Student: What surface of the target does this binder cover?

Tutor: The target is a polyketide cyclase from Burkholderiales. The site includes a helical stretch rich in phenylalanine and lysine, small side chains on neighboring strands, and loops carrying polar and charged residues. Every structure and outcome we discuss is computed, and none rests on a binding measurement.

Student: Here are the sequences.

Target: MSKRLLVALAATALMGLSPAFAQAPAHTAQEEANRQTVLAFYEKGINQKNADEALKYVGNRYVQHNPNAADGPEGFRKFVSFLKDKFPQSRSEIKASFVDGDTVILHVHAVREPGTRGTAIVDIFKLEGGKIVEHWDVAQAIPETMAHANGMF

Starting minibinder: GLTRDELIDLKGYLRYEKWIYQYKVVLLEDALERRRRGEGEETEEELKEKIEETKEIIKAIEAIIEKIEKALAQ

Backbone model:
């Protein structure tokens, strides 16, 4: 009786420690790796305009859902080439990134021409086996006037 | 007539649309080159027509932007 009571109290005390343990990150190691993969893909392709380096993060397919973009890894290569040719100074700033399982979402401020307000973009990526395989987005030109003073970011 | 703020916003929206059409020309020109190598489903004539139509849209957008810029400079 007393030995089992002492063990129960010790186990309870160990389990009862830890506001710090209760605050452990919600993301798995794979989820964080998925986020970092998409961040690297985006920086190398969109910002550095190096399609070859970016496509190392892409799996056996790249299913595109943007209605203005060509499908597949070669469709991505064409877009990067277009940016390099027509908008070599374009930069996209990732304002926020989110991950849930195999899905990564980016909230992005894209500026094609320096000095312009640019575009607000939400990019959605699906990964399979730690590689990007699918992409969607929605985009909106950033207006001069808004119904509020908070901006879009 | 349009206010200064409305002209600025319209110019911004037109710039966004312009780069979409510019990219469409790149995709159409690539499709034309692929067709000349025997690939693709659209005819060479259809692709050339789409390229010219898209380029005319770009020219129209550029002309409107220029008018807006002149109005804003007054």
């Amino acid at each position: 009786m007393s030995k089992r009571l002492l063990v129960a109290l010790a186990a309870t005390a160990l389990m009862g420690l830890s506001p710090a343990f209760a605050q452990a990150p919600a993301h798995t190691a794979q989820e964080e790796a998925n986020r970092q993969t998409v961040l690297a893909f985006y920086e190398k392709g969109i910002n550095q305009k190096n399609a070859d380096e970016a496509l190392k993060y892409v799996g056996n397919r790249y299913v595109q859902h943007n209605p203005n973009a060509a499908d597949g890894p070669e469709g991505f290569r064409k877009f990067v080439s277009f940016l390099k040719d027509k908008f070599p100074q374009s930069r996209s700033e990732i304002k926020a990134s989110f991950v849930d399982g195999d899905t990564v979402i980016l909230h992005v401020h894209a500026v094609r021409e320096p000095g312009t307000r640019g575009t607000a973009i939400v990019d959605i990526f699906k990964l399979e086996g730690g590689k990007i395989v699918e992409h969607w987005d929605v985009a909106q030109a950033i207006p001069e006037t808004m119904a509020h003073a908070n901006g879009m970011f | 007539g349009l206010t200064r703020d409305e002209l600025i916003d319209l110019k911004g929206y037109l710039r966004y649309e312009k780069w979409i059409y510019q990219y469409k020309v790149v995709l159409l020109e690539d499709a034309l080159e692929r067709r000349r190598r025997g690939e693709g489903e659209e005819t060479e004539e259809e692709l050339k027509e789409k390229i010219e139509e898209t380029k005319e849209i770009i020219k129209a957008i550029e002309a409107i932007i220029e008018k807006i810029e002149k109005a804003l400079a007054q």

How do they meet?

Tutor: Through the binder's first helix. Its D5 and D9 lie against the target loop around E144, Y13 and Y16 cover the strand residue A141, W19 and Y23 meet the target's phenylalanines, and D30 pairs with the target's K78. Each trial mutates the best design so far, which we call the template.

Student: What happens with Y13S in the binder?

Tutor: Predicted binding is essentially unchanged. The tyrosine rests against the target's A141, while serine makes no lasting contact, so that contact seems to contribute little. The template keeps Y13.

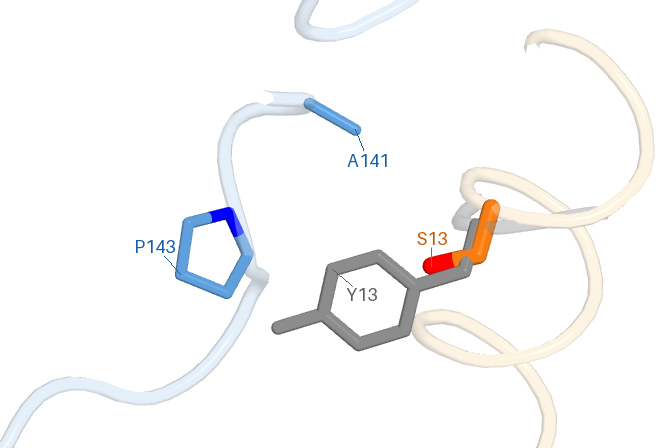
Y13S near the target's A141 and P143, with the old side chain in gray, the new one in orange and target residues in blue. Throughout, dashed lines are the polar contacts of just the one model drawn; a bond that most other predictions lack is treated as absent in the text.

Student: And D9N/Y23F/D30S?

Tutor: That is predicted to impair binding severely, and the variant cannot be placed reliably on the target. In the template, D9 hydrogen-bonds to the target's E144 and T145, Y23 hydrogen-bonds to the backbone of its F79, and D30 forms the salt bridge with K78. Two charges and a hydroxyl disappear together, so no single mutation can be blamed.

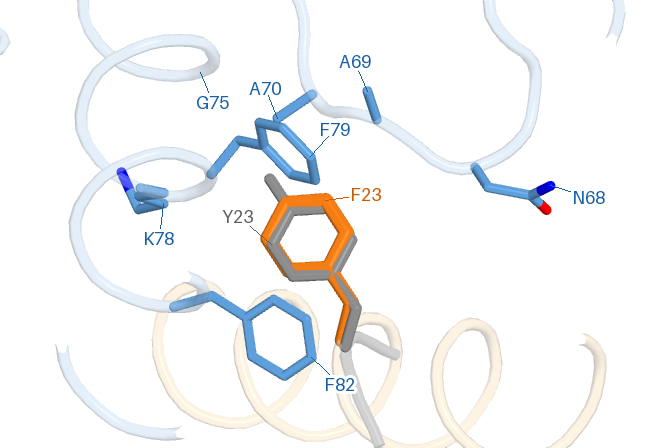
Y23F beside the target's N68, A69, K78, F79 and F82.

Student: What about I8K/Y16H/Y23F?

Tutor: This is a better predicted binder and becomes the template. I8 only grazes the target's R117 and E144, whereas K8 makes a backbone hydrogen bond with R117 and lies against E144, whose charge may suit it. H16 stays on the target's A141, gives up A139 and now hydrogen-bonds to T119. F23 loses the hydroxyl's hydrogen bond but keeps the target's N68, A69, F79 and F82 as neighbors and adds K78. Elsewhere, the binder's V26 loses touch with F82. The gain belongs to the set, though it shows that Y23F can be tolerated.

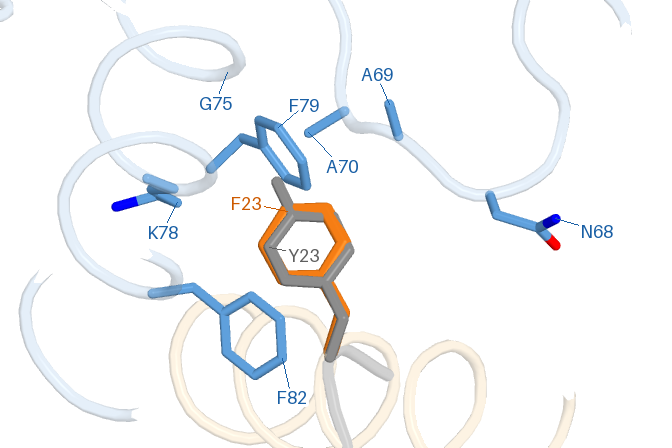
Y23F among the target's N68, A69, K78, F79 and F82.

Student: How does R15H/I20Y/L27W fare?

Tutor: It underperforms badly in silico, with no trustworthy bound arrangement. In the template, R15 forms a salt bridge with the target's E113 and touches T116, I20 sits on N68, and L27 meets A69, A70 and K78. Histidine may be too short and too weakly charged for the bridge, and the larger rings may crowd the target's loop, but these effects cannot be separated.

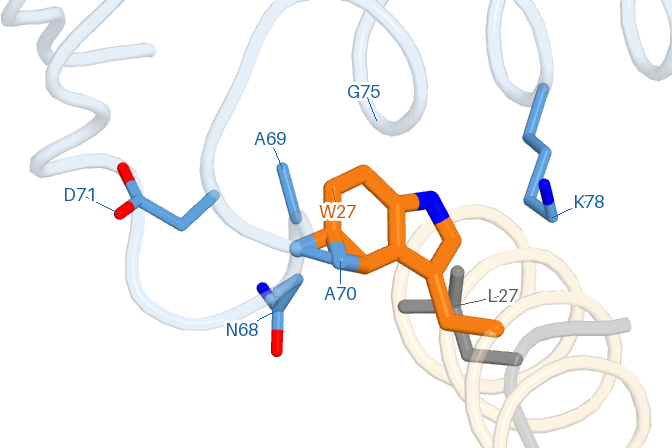
L27W near the target's A69, A70 and K78.

Student: Next is K8L/Y13R/D30N.

Tutor: Predicted binding is sharply reduced, and the binder's position is again uncertain. The mutations remove the lysine beside the target's E144, replace the ring on A141 with a positive charge, and neutralize the partner of K78. Any of them could contribute.

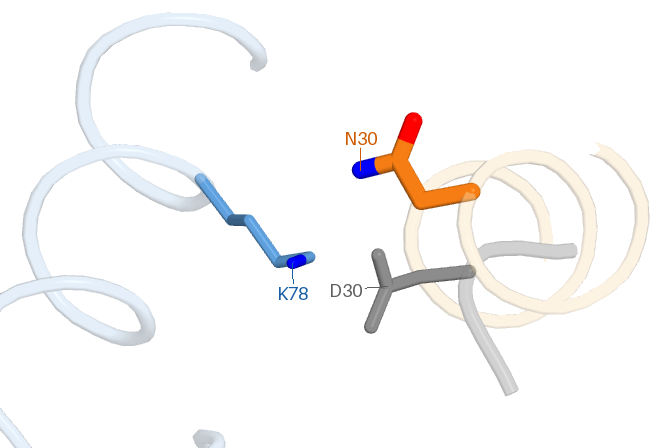
D30N next to the target's K78.

Student: What does F23V do alone?

Tutor: It is computed to be strongly unfavorable, leaving no dependable model of the complex. The binder's phenylalanine spans from the target's N68 and A69 to K78, F79 and F82. Valine is also hydrophobic, but probably too short to fill that space. Since this is a single mutation, the loss can be assigned to position 23.

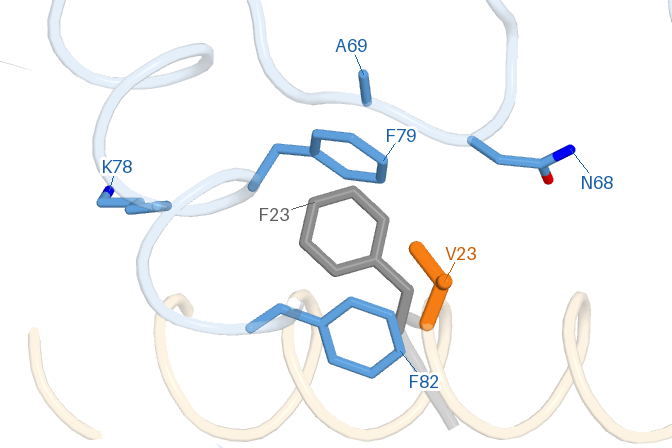
F23V amid the target's N68, A69, K78, F79 and F82.

Student: And D5N/F23Q/D30E?

Tutor: That is a far poorer predicted binder, without a reliable placement. D5 touches the target's E144 and T145, and neutralizing it could ease repulsion from E144. E30 keeps the charge that pairs with K78, on a longer arm. Q23 puts a polar amide where a ring meets the target's phenylalanines, which makes it my main suspect given F23V, although it is not isolated here.

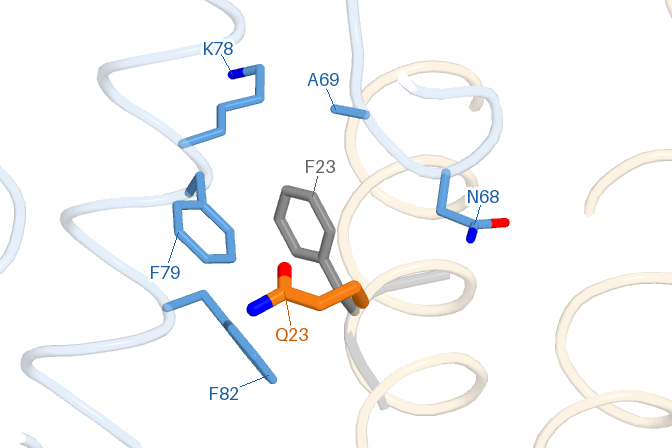
F23Q, with the variant laid onto the template's pose, near the target's N68, A69, K78, F79 and F82.

Student: What if the binder regains its tyrosine through H16Y?

Tutor: Predicted binding stays about level. Histidine hydrogen-bonds to the target's T119 and touches A141, while tyrosine lies across T119, A139 and A141 without that bond. Either ring seems to suit these small strand residues. This suggests that the earlier gain comes from I8K, Y23F or both. The template keeps H16.

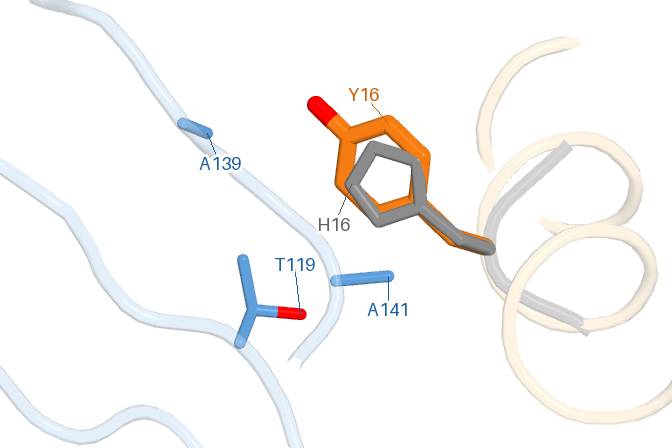
H16Y over the target's T119, A139 and A141.

Student: What is the effect of D9Q?

Tutor: It is predicted to impair binding greatly. In this template, D9 forms a salt bridge with the target's R117 and hydrogen-bonds to T145 and the backbone of E144. Glutamine still touches P143 and E144 and keeps the backbone bond, but loses the links to R117 and T145. A short, charged side chain apparently fits this network well enough to outweigh the like charge of E144 nearby.

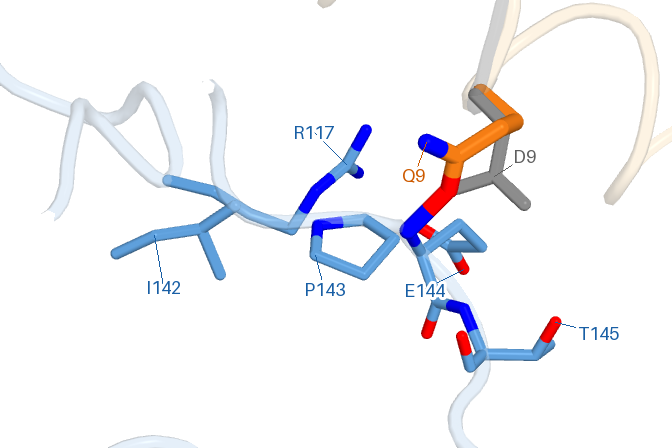
D9Q beside the target's R117, P143, E144 and T145.

Student: And K8D/R15G/F23Q?

Tutor: Predicted binding drops steeply, and no convincing complex emerges. D8 brings a negative charge to the position beside the target's E144. G15 cannot bridge to E113 and may loosen the binder's helix, and Q23 again removes the ring from F79 and F82. Each is a plausible cause.

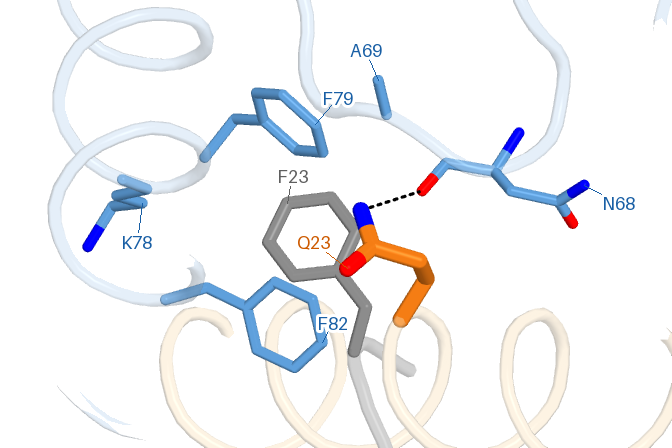
F23Q near the target's N68, A69, K78, F79 and F82.

Student: How about Q22I?

Tutor: It underperforms the template in silico by a wide margin. Both glutamine and isoleucine touch the target's F82, so the contacts do not explain the loss. Isoleucine branches close to the backbone, which might fit awkwardly at this point on the binder's helix.

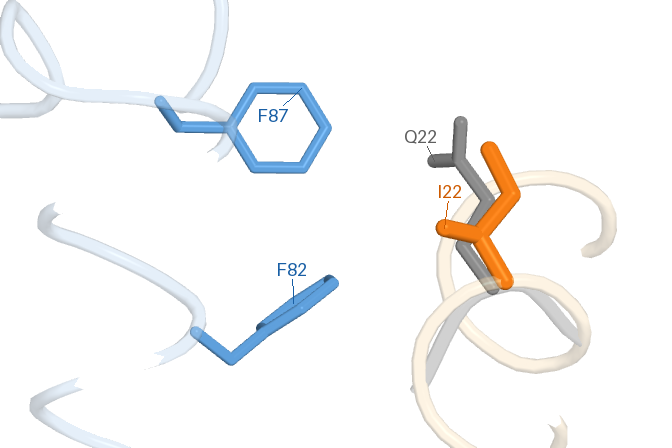
Q22I near the target's F82 and F87.

Student: And Q22V?

Tutor: Valine is also computed to be unfavorable, though less severely. Like glutamine, it touches the target's F82 and nothing more. It shares isoleucine's early branch, consistent with a problem of shape. Being hydrophobic is evidently not enough here.

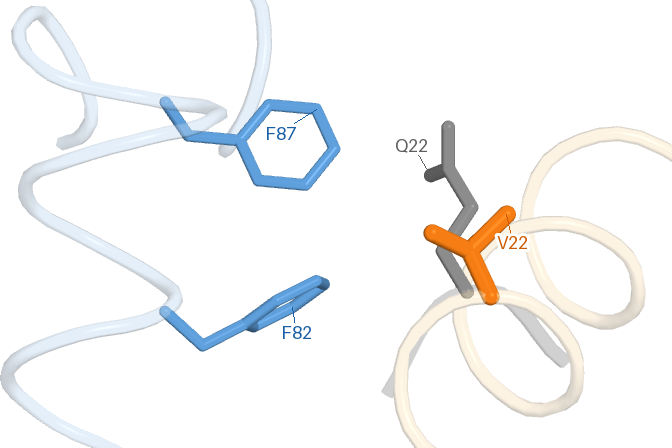
Q22V near the target's F82 and F87.

Student: What does E33A do?

Tutor: It makes little difference to predicted binding. The position is on the binder's first helix, but neither glutamate nor alanine has a persistent contact with the target. The template keeps E33.

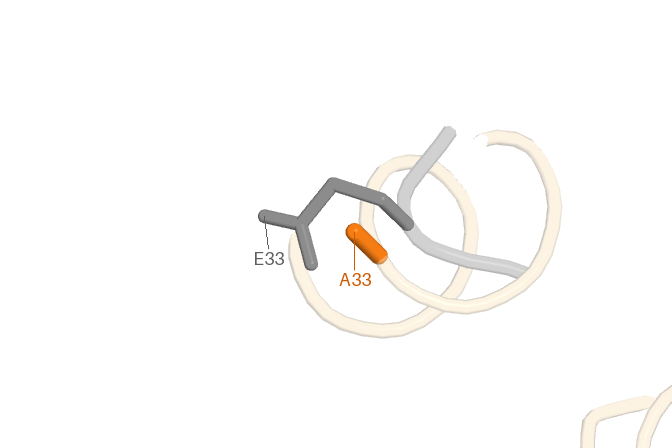
E33A, with no target residue close enough to be drawn.

Student: Then K8W/R15N/H16L?

Tutor: This is a poorer predicted binder. W8 retains the backbone hydrogen bond with the target's R117 but leaves E144. N15 loses both the salt bridge with E113 and the contact with T116. L16 still touches A141 but cannot hydrogen-bond to T119. Tyrosine manages without that bond, so the lost charges may matter more, though the trial cannot establish that.

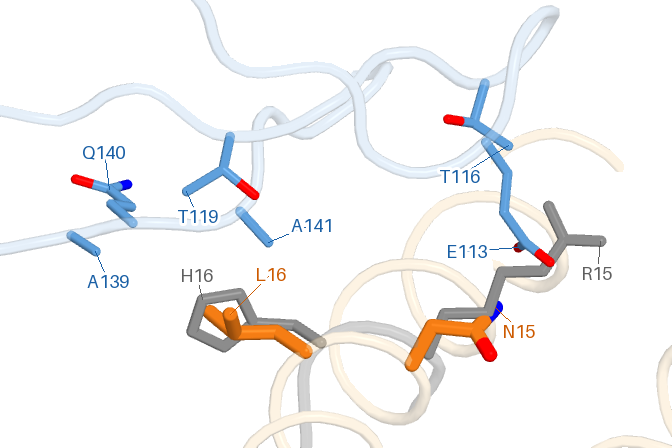
H16L and R15N near the target's E113, T116, T119 and A141.

Student: What comes of Q22M?

Tutor: It is predicted to improve binding, and M22 enters the template. Glutamine meets only the target's F82, while methionine also reaches K86 and F87. Its flexible, unbranched, nonpolar chain can probably settle against the rings and the hydrocarbon part of the lysine, a reach that isoleucine and valine lack.

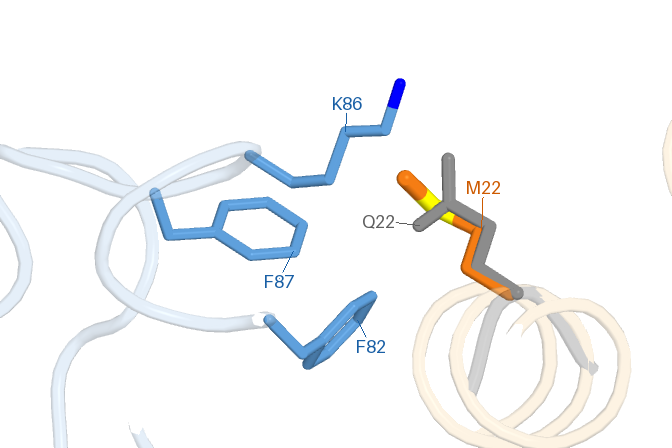
Q22M beside the target's F82, K86 and F87.

Student: And M22Y?

Tutor: Predicted binding is greatly reduced. Tyrosine keeps the target's F82 but loses K86 and F87. It has ample size, yet its rigid ring presumably cannot follow the surface as methionine does. M22 stays.

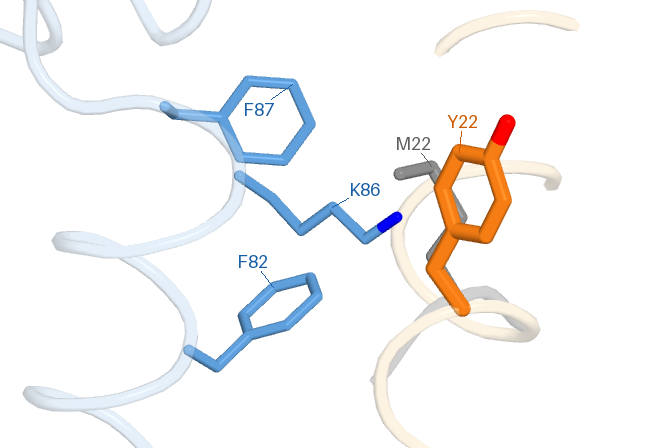
M22Y beside the target's F82, K86 and F87.

Student: What about W19F?

Tutor: It outperforms the template in silico and is carried forward. By this stage, the binder's tryptophan lies against the target's F87, R112 and E113, having lost its starting contacts with F79 and F82. Phenylalanine keeps F87 and R112, leaves E113, and meets F79, F82 and L83. The smaller ring appears to seat better in this hydrophobic cluster.

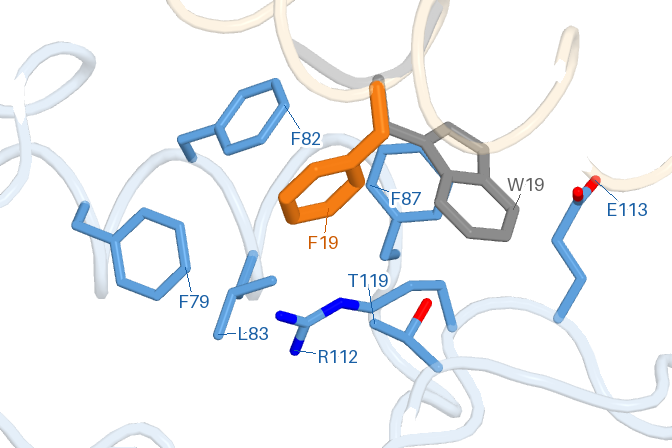
W19F among the target's F79, F82, L83, F87, R112 and E113.

Student: And A63D?

Tutor: Predicted binding is about the same. Position 63 is on the binder's second helix, and neither residue engages the target, so the new charge probably has little to act on. The template keeps A63.

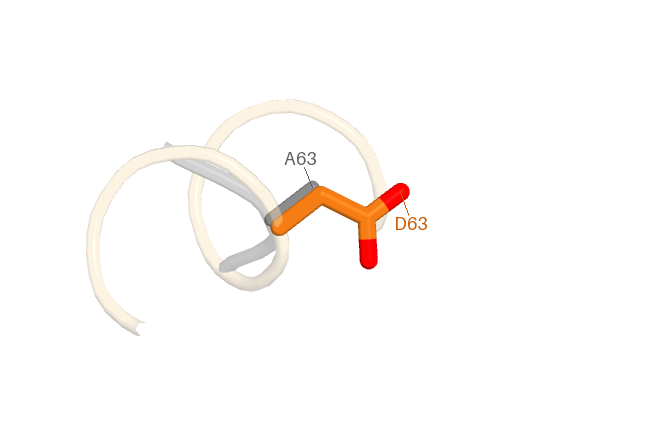
A63D, with no target residue near enough to be shown.

Student: Which design is best overall?

Tutor: The one carrying I8K/Y16H/W19F/Q22M/Y23F. It is a far better predicted binder than the starting design, and its interface is modelled with confidence.

Final sequence: GLTRDELKDLKGYLRHEKFIYMFKVVLLEDALERRRRGEGEETEEELKEKIEETKEIIKAIEAIIEKIEKALAQ

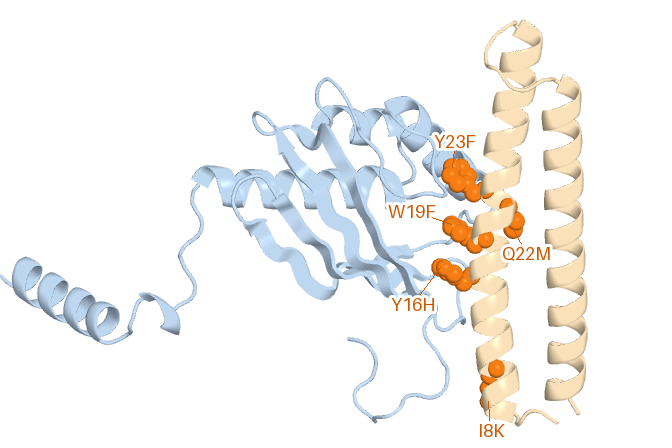
The whole final complex, with the target in pale blue, the binder in pale orange and the side chains that differ from the start as orange spheres.

Student: So what does this target want from a binder?

Tutor: The predictions favor a helix that fits nonpolar side chains closely against the target's F79, F82, L83 and F87. That means phenylalanine rather than tryptophan at binder position 19, flexible methionine at 22 and an aromatic ring at 23. They also favor aspartate at 9, linking to the target's R117 and the loop at E144 and T145.

Around that core, the favored design pairs its R15 with the target's E113 and its D30 with K78, places K8 beside E144, and rests I20 and L27 on the loop from N68 to A70. The evidence for these is weaker, because they change only in combinations. Binder position 16 accepts histidine or tyrosine, and 13, 33 and 63 tolerate the substitutions tried.

The predictions disfavor glutamine at 9, valine at 23, and isoleucine, valine or tyrosine at 22. Against this surface, they reward a side chain whose shape matches its space more than one that is simply larger or more hydrophobic.